User: How does this antibody Fv sit on UPF0125 protein EHM84_08790 from Gammaproteobacteria?

Target: MERPDASRSFVRVVYALPDRQEIVDVAAEPDMSVATAVERSGLVKRFPEIATRPLACAIFGQPAALARKVRPGDRVEILRPLSIDPKEQRRQAAARSRARPKAQ

Starting design: VH: EVQLVQSGAEVKKPGESLKISCKGSGYNFAKSGMGWVRQMPGKGLEWMGLILIEYNEIEYSPSFQGQVTISADKSITTAYLQWSSLKASDTAMYYCARLDLKSGGALKSWGQGTLVTVSS VL: DIVMTQTPLSSPVTLGQPASISCRSSQSLLGLFNLYYLSWLQQRPGQPPRLLIYEASKRDSGVPDRFSGSGAGTDFTLKISRVEAEDVGVYYCMQYVDTPRTFGGGTKVEIK

A model of the two together, with the target as the first chain:
Amino acid sequence: MERPDASRSFVRVVYALPDRQEIVDVAAEPDMSVATAVERSGLVKRFPEIATRPLACAIFGQPAALARKVRPGDRVEILRPLSIDPKEQRRQAAARSRARPKAQ
Amino acid sequence: EVQLVQSGAEVKKPGESLKISCKGSGYNFAKSGMGWVRQMPGKGLEWMGLILIEYNEIEYSPSFQGQVTISADKSITTAYLQWSSLKASDTAMYYCARLDLKSGGALKSWGQGTLVTVSS
Amino acid sequence: DIVMTQTPLSSPVTLGQPASISCRSSQSLLGLFNLYYLSWLQQRPGQPPRLLIYEASKRDSGVPDRFSGSGAGTDFTLKISRVEAEDVGVYYCMQYVDTPRTFGGGTKVEIK
């Protein structure tokens, strides 16, 4: 049995940076909340900017309250707020879509 | 030693543009954040917004959204606060403050302030 | 917006005596890791603000141990155990758990 036991035992926490995604699997526990899954992922320690703003999360693309209980197999995404100038945001998005890797 | 050095005092007329600066040294500027705080004469402190510098992520307080522009230039370790058209009500002291990301963004270092006076 | 209410507005204190400043928030300041995202700032006359306390109770580096912060939920206190002349100024609480960040109205500490 390849994936089902691991997926039933874990919650996946994702943080999408402009240039990559960071993904951590967190052991699923009874009554574990979205907030607890994020805390145990270690992503806030690795990316401390997450704690400088209100935490907003989604599960499979749908907004999820921080107190919501996670289930094994859930994919919890830490959302990035849209706080930049719309023109600059479009420029960054266009640069990201054109930025196929070159050494740099 | 962390230092934040702000540009000098400005005397302007209504309708003029202005860009004030805050140069950081003694820490990893790119891996940090910078907040801006207004203090009107004789008044308390008001939060204007911040920039998280590495990915150029900017948050404005609703009262200041569309009123100012926050930006930074990593190559010269400098953050900016900018008005396209000043008003007399913009007369105030403006502080930059370094967000310490490991503490959730506590404002651990402060610039000396830039006094902006806008009068006819 | 989270409203921050400070009391007293003014705190005249005899040198060497304690001072206590209260800060109340309109909502809990509890955030990630079960920490309270509340700081205390000092602004001496003619100077920029200076961080004293963050996470409700942690003294920033270089802050004298006569300053202490405490509290939880919506009620927080800054104490100065023995006021010195250089402690004269305005003290602000600030929450940094929610956007926008908000300050209390300030408490002026002065020597009587």
């Amino acid at each position: 049995m390849e994936r089902p036991d691991a997926s039933r035992s874990f919650v996946r926490v994702v943080y999408a940076l402009p240039d990559r995604q960071e993904i951590v699997d967190v052991a699923a526990e009874p009554d574990m909340s979205v907030a607890t899954a994020v805390e145990r992922s270690g992503l806030v320690k690795r990316f401390p900017e997450i704690a400088t703003r209100p935490l907003a999360c989604a599960i499979f693309g749908q907004p999820a309250a921080l107190a919501r209980k996670v289930r094994p197999g859930d994919r919890v995404e830490i959302l990035r707020p849209l706080s930049i100038d719309p023109k600059e945001q479009r420029r960054q998005a266009a640069a990201r879509s054109r930025a196929r890797p070159k050494a740099q | 030693e962390v230092q934040l050095v702000q540009s000098g005092a400005e005397v302007k007329k209504p309708g003029e543009s202005l860009k004030i600066s805050c140069k950081g040294s003694g820490y990893n500027f790119a891996k940090s954040g910078m907040g801006w705080v207004r203090q009107m004469p004789g008044k308390g402190l008001e939060w204007m917004g911040l920039i998280l510098i590495e990915y150029n992520e900017i948050e404005y307080s609703p009262s200041f959204q569309g009123q100012v522009t926050i930006s930074a230039d990593k190559s010269i370790t400098t953050a900016y606060l900018q008005w396209s058209s000043l008003k007399a009500s913009d007369t105030a002291m403006y502080y930059c403050a370094r967000l310490d990301l490991k503490s959730g963004g506590a404002l651990k270092s402060w610039g000396q302030g830039t006094l902006v006076t806008v009068s006819s | 917006d989270i409203v921050m209410t400070q009391t007293p507005l003014s705190s005249p204190v005899t040198l060497g005596q304690p001072a206590s400043i209260s800060c109340r928030s309109s909502q809990s300041l509890l955030g990630l890791f079960n920490l309270y995202y509340l700081s205390w700032l000092q602004q001496r006359p003619g100077q920029p603000p200076r961080l004293l306390i963050y996470e409700a109770s942690k003294r920033d580096s270089g802050v004298p141990d006569r300053f202490s912060g405490s509290g939880a939920g919506t009620d927080f206190t800054l104490k100065i155990s023995r006021v010195e002349a250089e402690d004269v100024g305005v003290y602000y609480c600030m929450q940094y758990v929610d956007t926008p960040r908000t300050f209390g109205g300030g408490t002026k500490v002065e020597i009587k």

Model: With each chain numbered sequentially, heavy-chain CDR-H2 forms salt bridges with target R53 and R80, while CDR-H3 rests against target P48 and E49. Light-chain L32 and F33 in CDR-L1 cover the patch around target E39, and CDR-L3 meets target P54. All structures and outcomes here are computed predictions, not measurements.

User: Call the best design so far the parent. Heavy-chain K108 in CDR-H3 has no stable target contact. True or false: K108D binds less tightly than the parent.

Model: False; predicted binding is roughly equal, so the parent stays. The aspartate also makes no lasting contact, which probably explains why reversing the charge matters little.

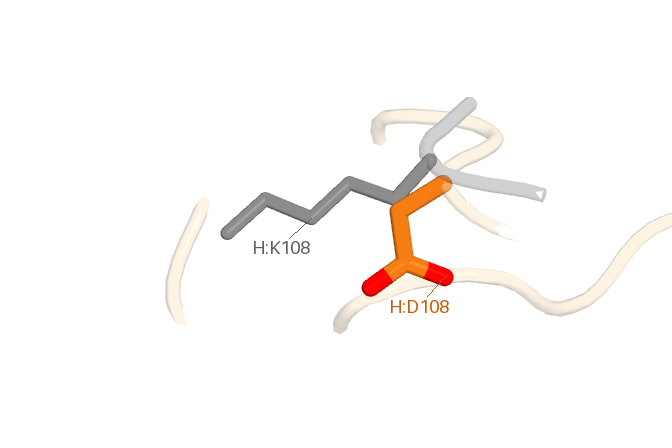
Heavy-chain K108D, old side chain gray and new orange, with no target residues (otherwise blue) close enough to draw. Here and below, any dashes link polar atoms that lie close in one sampled model; only those that persist from model to model count as bonds in the text.

User: Heavy-chain E57 pairs with target R53 and R80, heavy-chain K102 grazes target P48, and light-chain Y37 makes no consistent contact. Would heavy-chain E57D/K102E with light-chain Y37K bind any differently?

Model: Yes, more strongly in the prediction, making this the parent. The pose shifts: heavy-chain D57 keeps both salt bridges and adds target P81, heavy-chain E102 settles against target P48, and light-chain K37 brushes target A51. Closer packing may help, but no substitution can be credited alone.

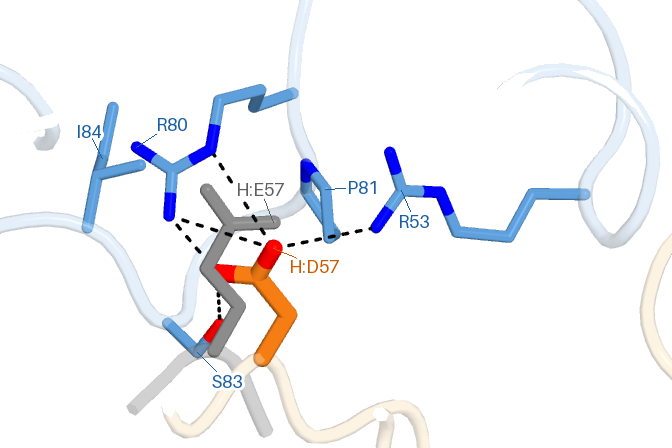
Heavy-chain E57D with target R53, R80 and P81.

User: Heavy-chain N56 hydrogen-bonds through its backbone to target S83, and light-chain R101 bonds to target T52's backbone. Would you expect heavy-chain N56P with light-chain R101F to help engagement?

Model: No, it is expected to hinder it. Both bonds disappear as the pose shifts. Proline lacks a backbone NH and phenylalanine's side chain has no donor, so either could be responsible.

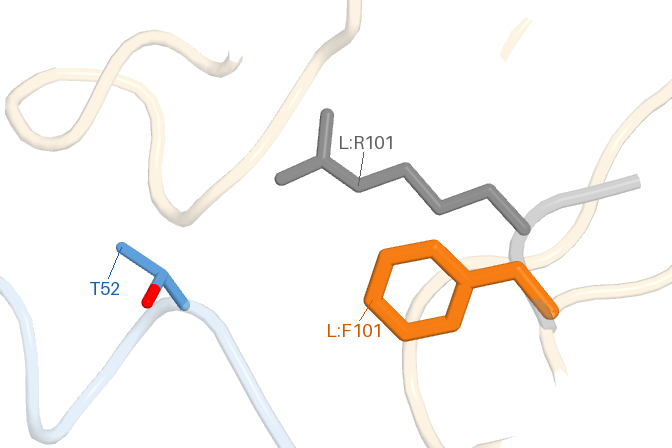
Light-chain R101F with target T52.

User: Light-chain L32 lies against target E39 and L55. What happens to affinity with L32R?

Model: Predicted affinity falls sharply. Arginine keeps only target L55, and neighbouring light-chain F33 loses its packing and backbone hydrogen bond with target E39. Despite the nearby acid, this site seems to prefer a compact hydrophobic residue.

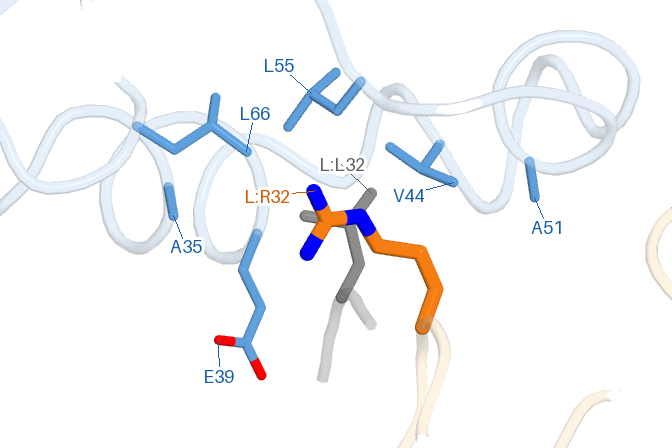
Light-chain L32R with target A35, E39 and L55.

User: Heavy-chain L101 contacts target P48, E49 and T52, while heavy-chain G104 skims target A51 and T52. Can L101D/G104R out-bind the parent?

Model: No, it is predicted to fall far short. No reliable pose emerges, so the new contacts are unknown. Aspartate may repel target E49, or arginine may crowd the space around glycine's position.

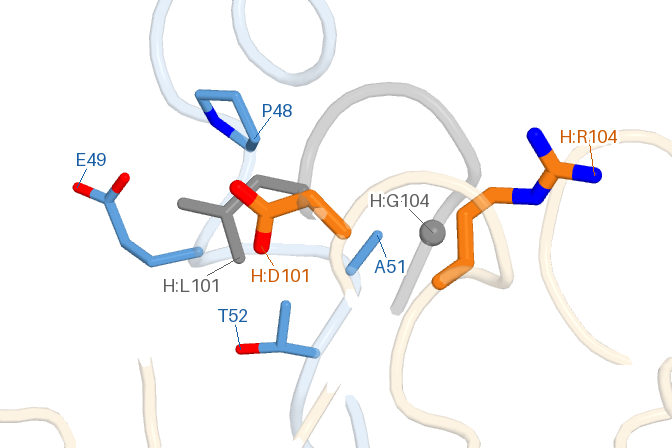
Heavy-chain L101D/G104R with target P48, E49, A51 and T52.

User: Heavy-chain N56 bonds to target S83, and heavy-chain I58 lightly touches target P81 and S83. Will the target be bound less tightly after N56F/I58V?

Model: No, more tightly, as modelled, and this becomes the parent. Heavy-chain F56 has no persistent contact, and V58 only grazes target L82. The benefit may be indirect, since in the shifted pose heavy-chain Y55 hydrogen-bonds to target D19.

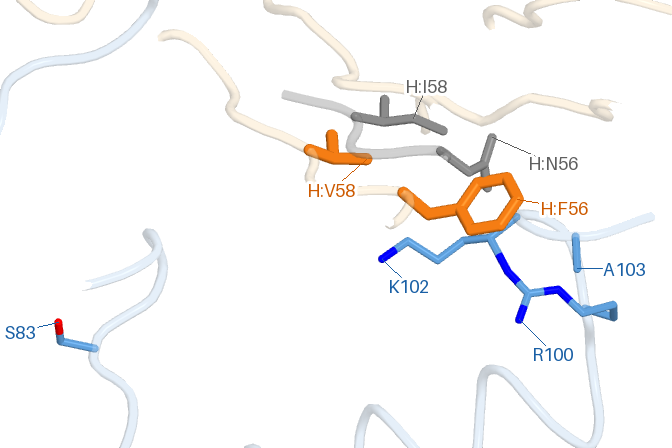
Heavy-chain N56F/I58V with target S83, R100, K102 and A103.

User: Heavy-chain L101 rests on target P48 and E49, and light-chain L32 on target E39 and L55. True or false: heavy-chain L101V with light-chain L32Y binds less tightly.

Model: True, predicted binding is much weaker. Valine keeps those contacts and adds target T52, while tyrosine bonds to the backbones of target I50, R53 and L55. However, the pose moves and light-chain F33 loses its bond to target E39, which may outweigh the gains.

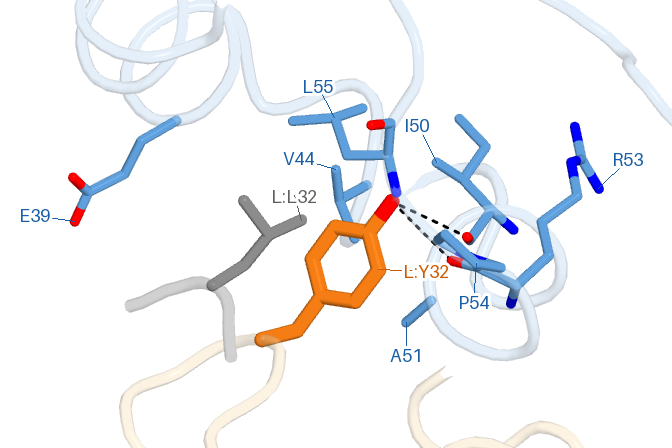
Light-chain L32Y with target E39, I50, R53 and L55.

User: Heavy-chain E59 packs against target R53 and forms a salt bridge with it. Would E59Y change binding?

Model: Yes, it is predicted to bind far more weakly. Tyrosine still touches target R53 but cannot pair with its charge, the likely cost. The shifted pose also loses the bond from light-chain R101 to target T52.

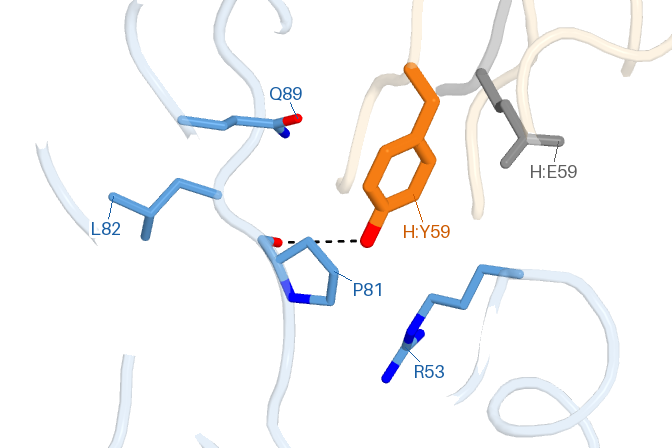
Heavy-chain E59Y with target R53, P81 and L82.

User: Heavy-chain F56 has no regular partner, D57 pairs with target R80, and heavy-chain L101 meets target P48 and E49. Should F56S/D57G/L101F help engagement?

Model: No, modelled engagement worsens. Serine bonds to target E88 and phenylalanine adds target T52, but glycine gives up the salt bridge, and heavy-chain Y55 loses its bond to target D19. Those losses plausibly dominate.

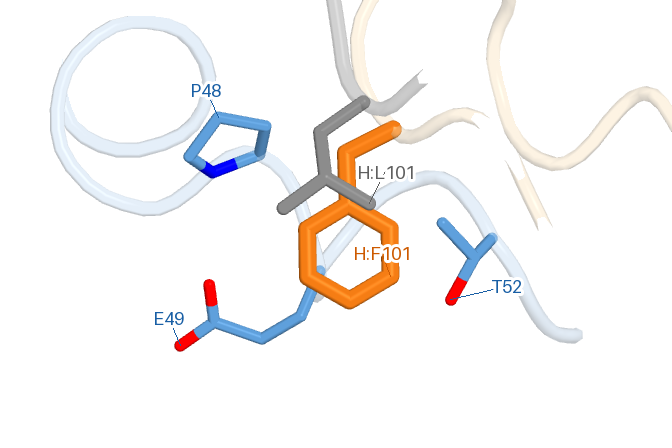
Heavy-chain L101F with target P48, E49 and T52.

User: Heavy-chain Y55 covers target L17 and P18 and bonds to D19. Heavy-chain E102 contacts target P48, and light-chain V97 grazes target P54. What happens to affinity with heavy-chain Y55D/E102V plus light-chain V97I?

Model: Computed affinity falls. Aspartate, valine and isoleucine merely brush target R80, P48 and P54, respectively. Losing the tyrosine's ring and hydroxyl is a plausible cause, though this trial does not isolate it.

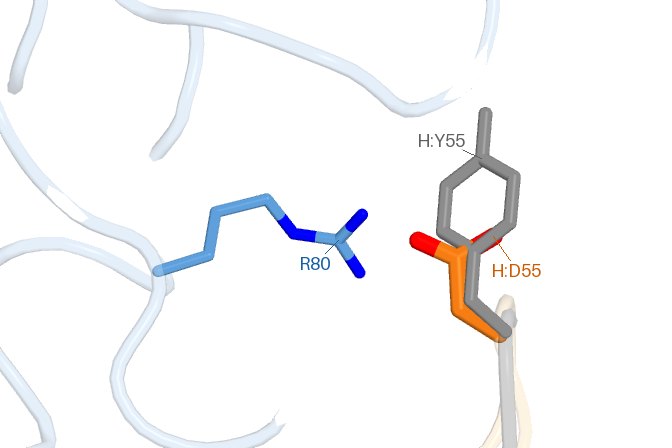
Heavy-chain Y55D with target R80, the old binder overlaid on the new pose.

User: Heavy-chain D57 pairs with target R80, heavy-chain G104 skims target A51 and T52, and light-chain T99 sits against target P54. Can heavy-chain D57E/G104H with light-chain T99L out-bind the parent?

Model: No, it falls short in the prediction. Target R80 and P54 stay engaged and histidine leans on target A51, but other packing slips, including light-chain L32 against target E39. The larger side chains may disturb the fit.

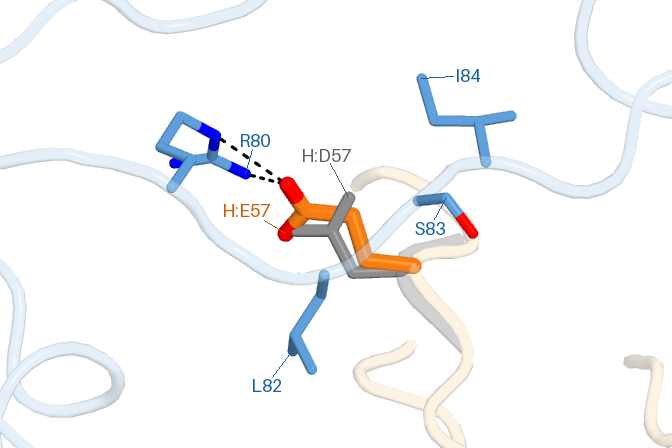
Heavy-chain D57E with target R80, L82 and S83, the old binder overlaid on the new pose.

User: Heavy-chain L52 touches target E49, while heavy-chain F56 has no stable contact. Will binding be less tight after L52F/F56N?

Model: Yes, less tight, as modelled. The new ring spans target E49, T52 and R53, and asparagine grazes target S83. The pose shifts and heavy-chain Y55 loses its bond to target D19, perhaps through the added bulk or the return to asparagine.

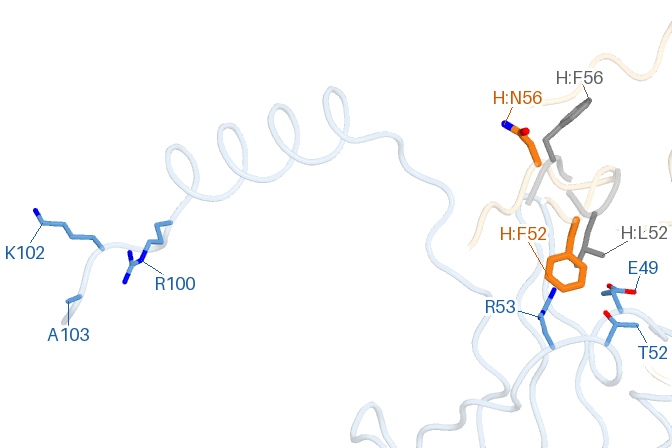
Heavy-chain L52F/F56N with target E49, T52 and R53.

User: Heavy-chain D57 and E59 pair with target R80 and R53, respectively, and heavy-chain V58 brushes target L82. True or false: D57N/V58I/E59D binds less tightly.

Model: True, predicted binding weakens. Aspartate keeps the bridge to target R53 and isoleucine gains backbone bonds to target S83, but asparagine replaces a salt bridge with hydrogen bonds. That exchange, or bonds lost elsewhere to target D19 and T52, could explain it.

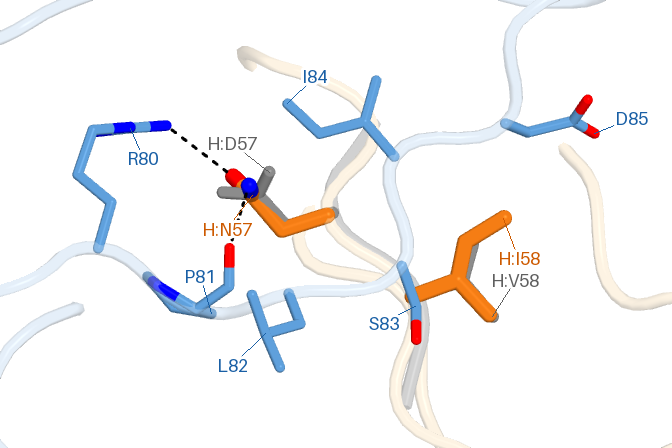
Heavy-chain D57N/V58I with target R80, P81 and S83, the old binder overlaid on the new pose.

User: Light-chain V97 only just reaches target P54. Would V97I alone bind any differently?

Model: No, essentially no differently in the prediction, so the parent stays. Isoleucine remains at the edge of contact. This suggests that the heavy-chain Y55D/E102V pair accounts for the earlier loss.

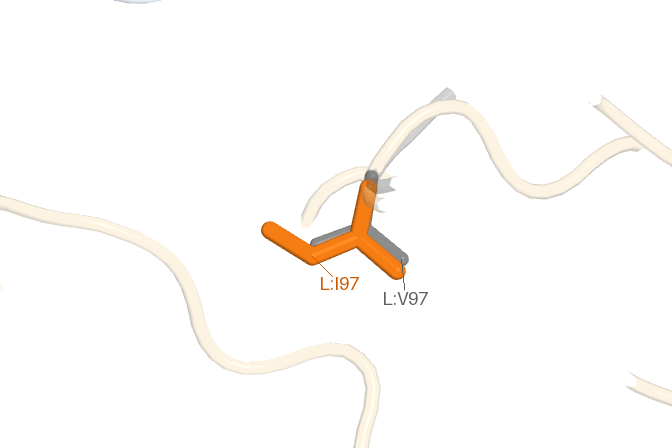
Light-chain V97I, with no target residue near enough to draw.

User: Heavy-chain L52 contacts target E49, and light-chain R101 bonds to target T52's backbone. Would you expect heavy-chain L52I with light-chain R101Q to help?

Model: No, it is predicted to hinder engagement severely. Without a dependable pose, contacts cannot explain why. Isoleucine's branching or glutamine's shorter reach might be responsible.

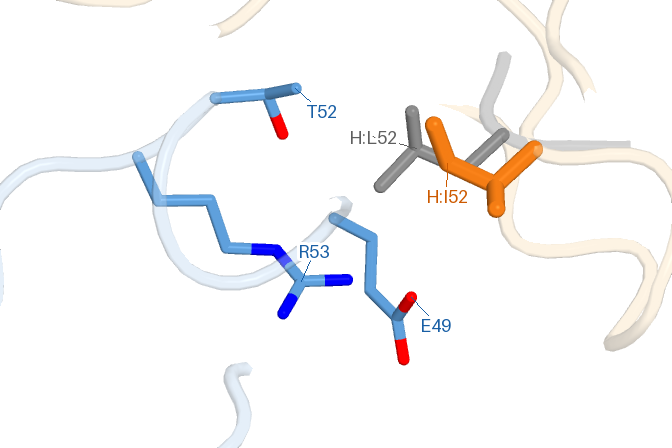
Heavy-chain L52I with target E49, T52 and R53.

User: Light-chain T99 rests against target P54. What happens to affinity with T99V?

Model: Predicted affinity falls. Valine, similar in shape, still meets target P54, so the contacts leave this unexplained. Threonine's hydroxyl may matter to the loop itself.

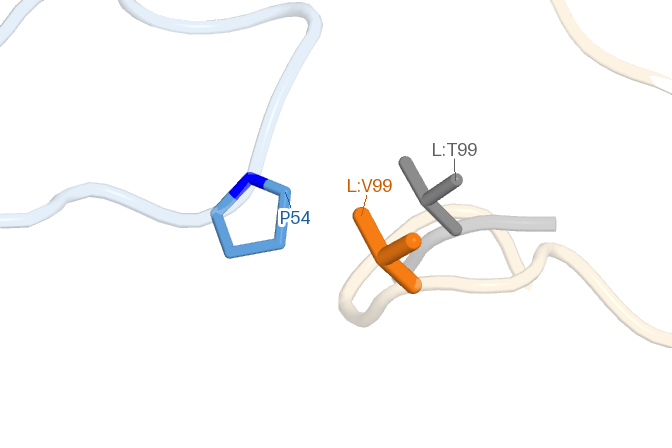
Light-chain T99V with target P54.

User: In the current parent, light-chain L32 still contacts target E39 and L55. Can L32R out-bind this parent?

Model: No, it again falls far short in the model. Arginine retains target L55, but hydrogen bonds to target E39 and T52 vanish elsewhere, along with packing on target P54. Leucine probably helps seat the light-chain loops.

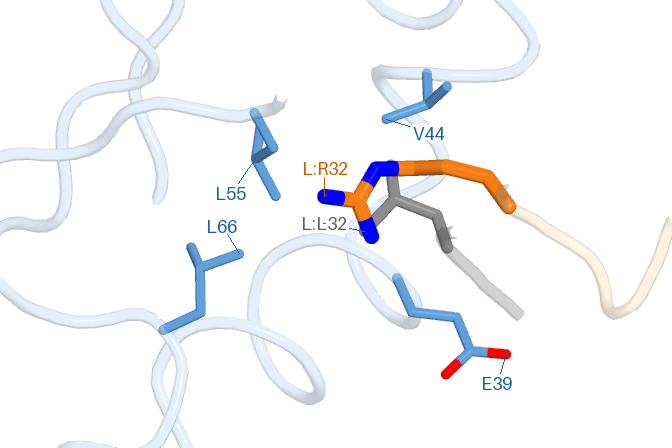
Light-chain L32R with target E39, V44 and L55.

User: Light-chain G31 in CDR-L1 makes no lasting contact. Will the target be bound less tightly after G31Y?

Model: No, more tightly by prediction, and this becomes the parent. Tyrosine lies against target A51, light-chain L32 gains target A35, and heavy-chain L52 gains target T52. The ring likely fills unused space at the interface.

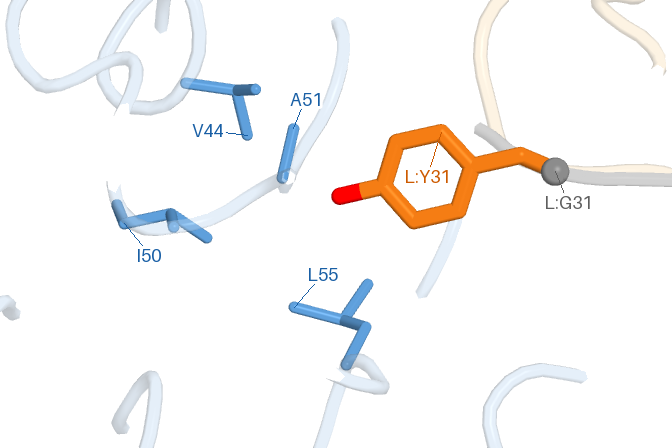
Light-chain G31Y with target V44, I50, A51 and L55.

User: Which design is best overall?

Model: It carries heavy-chain N56F/E57D/I58V/K102E and light-chain G31Y/Y37K. Its predicted binding is far better than the starting design's, with moderate confidence in the modelled interface.

Its sequence: VH: EVQLVQSGAEVKKPGESLKISCKGSGYNFAKSGMGWVRQMPGKGLEWMGLILIEYFDVEYSPSFQGQVTISADKSITTAYLQWSSLKASDTAMYYCARLDLESGGALKSWGQGTLVTVSS VL: DIVMTQTPLSSPVTLGQPASISCRSSQSLLYLFNLYKLSWLQQRPGQPPRLLIYEASKRDSGVPDRFSGSGAGTDFTLKISRVEAEDVGVYYCMQYVDTPRTFGGGTKVEIK

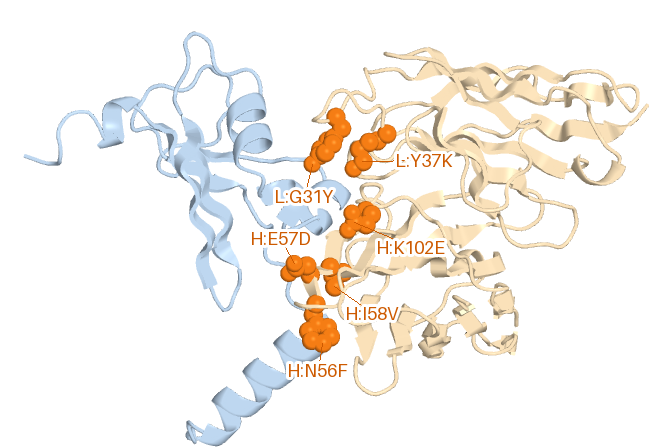
The final complex, target pale blue and binder pale orange, with side chains that differ from the start as orange spheres.

User: What does this target want from a binder?

Model: The predictions favor acids at heavy-chain 57 and 59, facing target R53 and R80, and tyrosine at heavy-chain 55, against target L17, P18 and D19. They favor leucines at heavy-chain 52 and 101 around target E49, and arginine at light-chain 101 to reach target T52's backbone. Except at heavy-chain 59, that evidence comes from combined substitutions.

Single substitutions support light-chain tyrosine at 31 over target A51, leucine at 32 beside target E39 and L55, and threonine at 99 against target P54.

The predictions argue against removing those acids, adding charge at heavy-chain 101 and 104 together, or enlarging light-chain 32, where every variant tried loses the backbone bond from light-chain F33 to target E39. Extra contacts often fail to compensate when established ones are disturbed.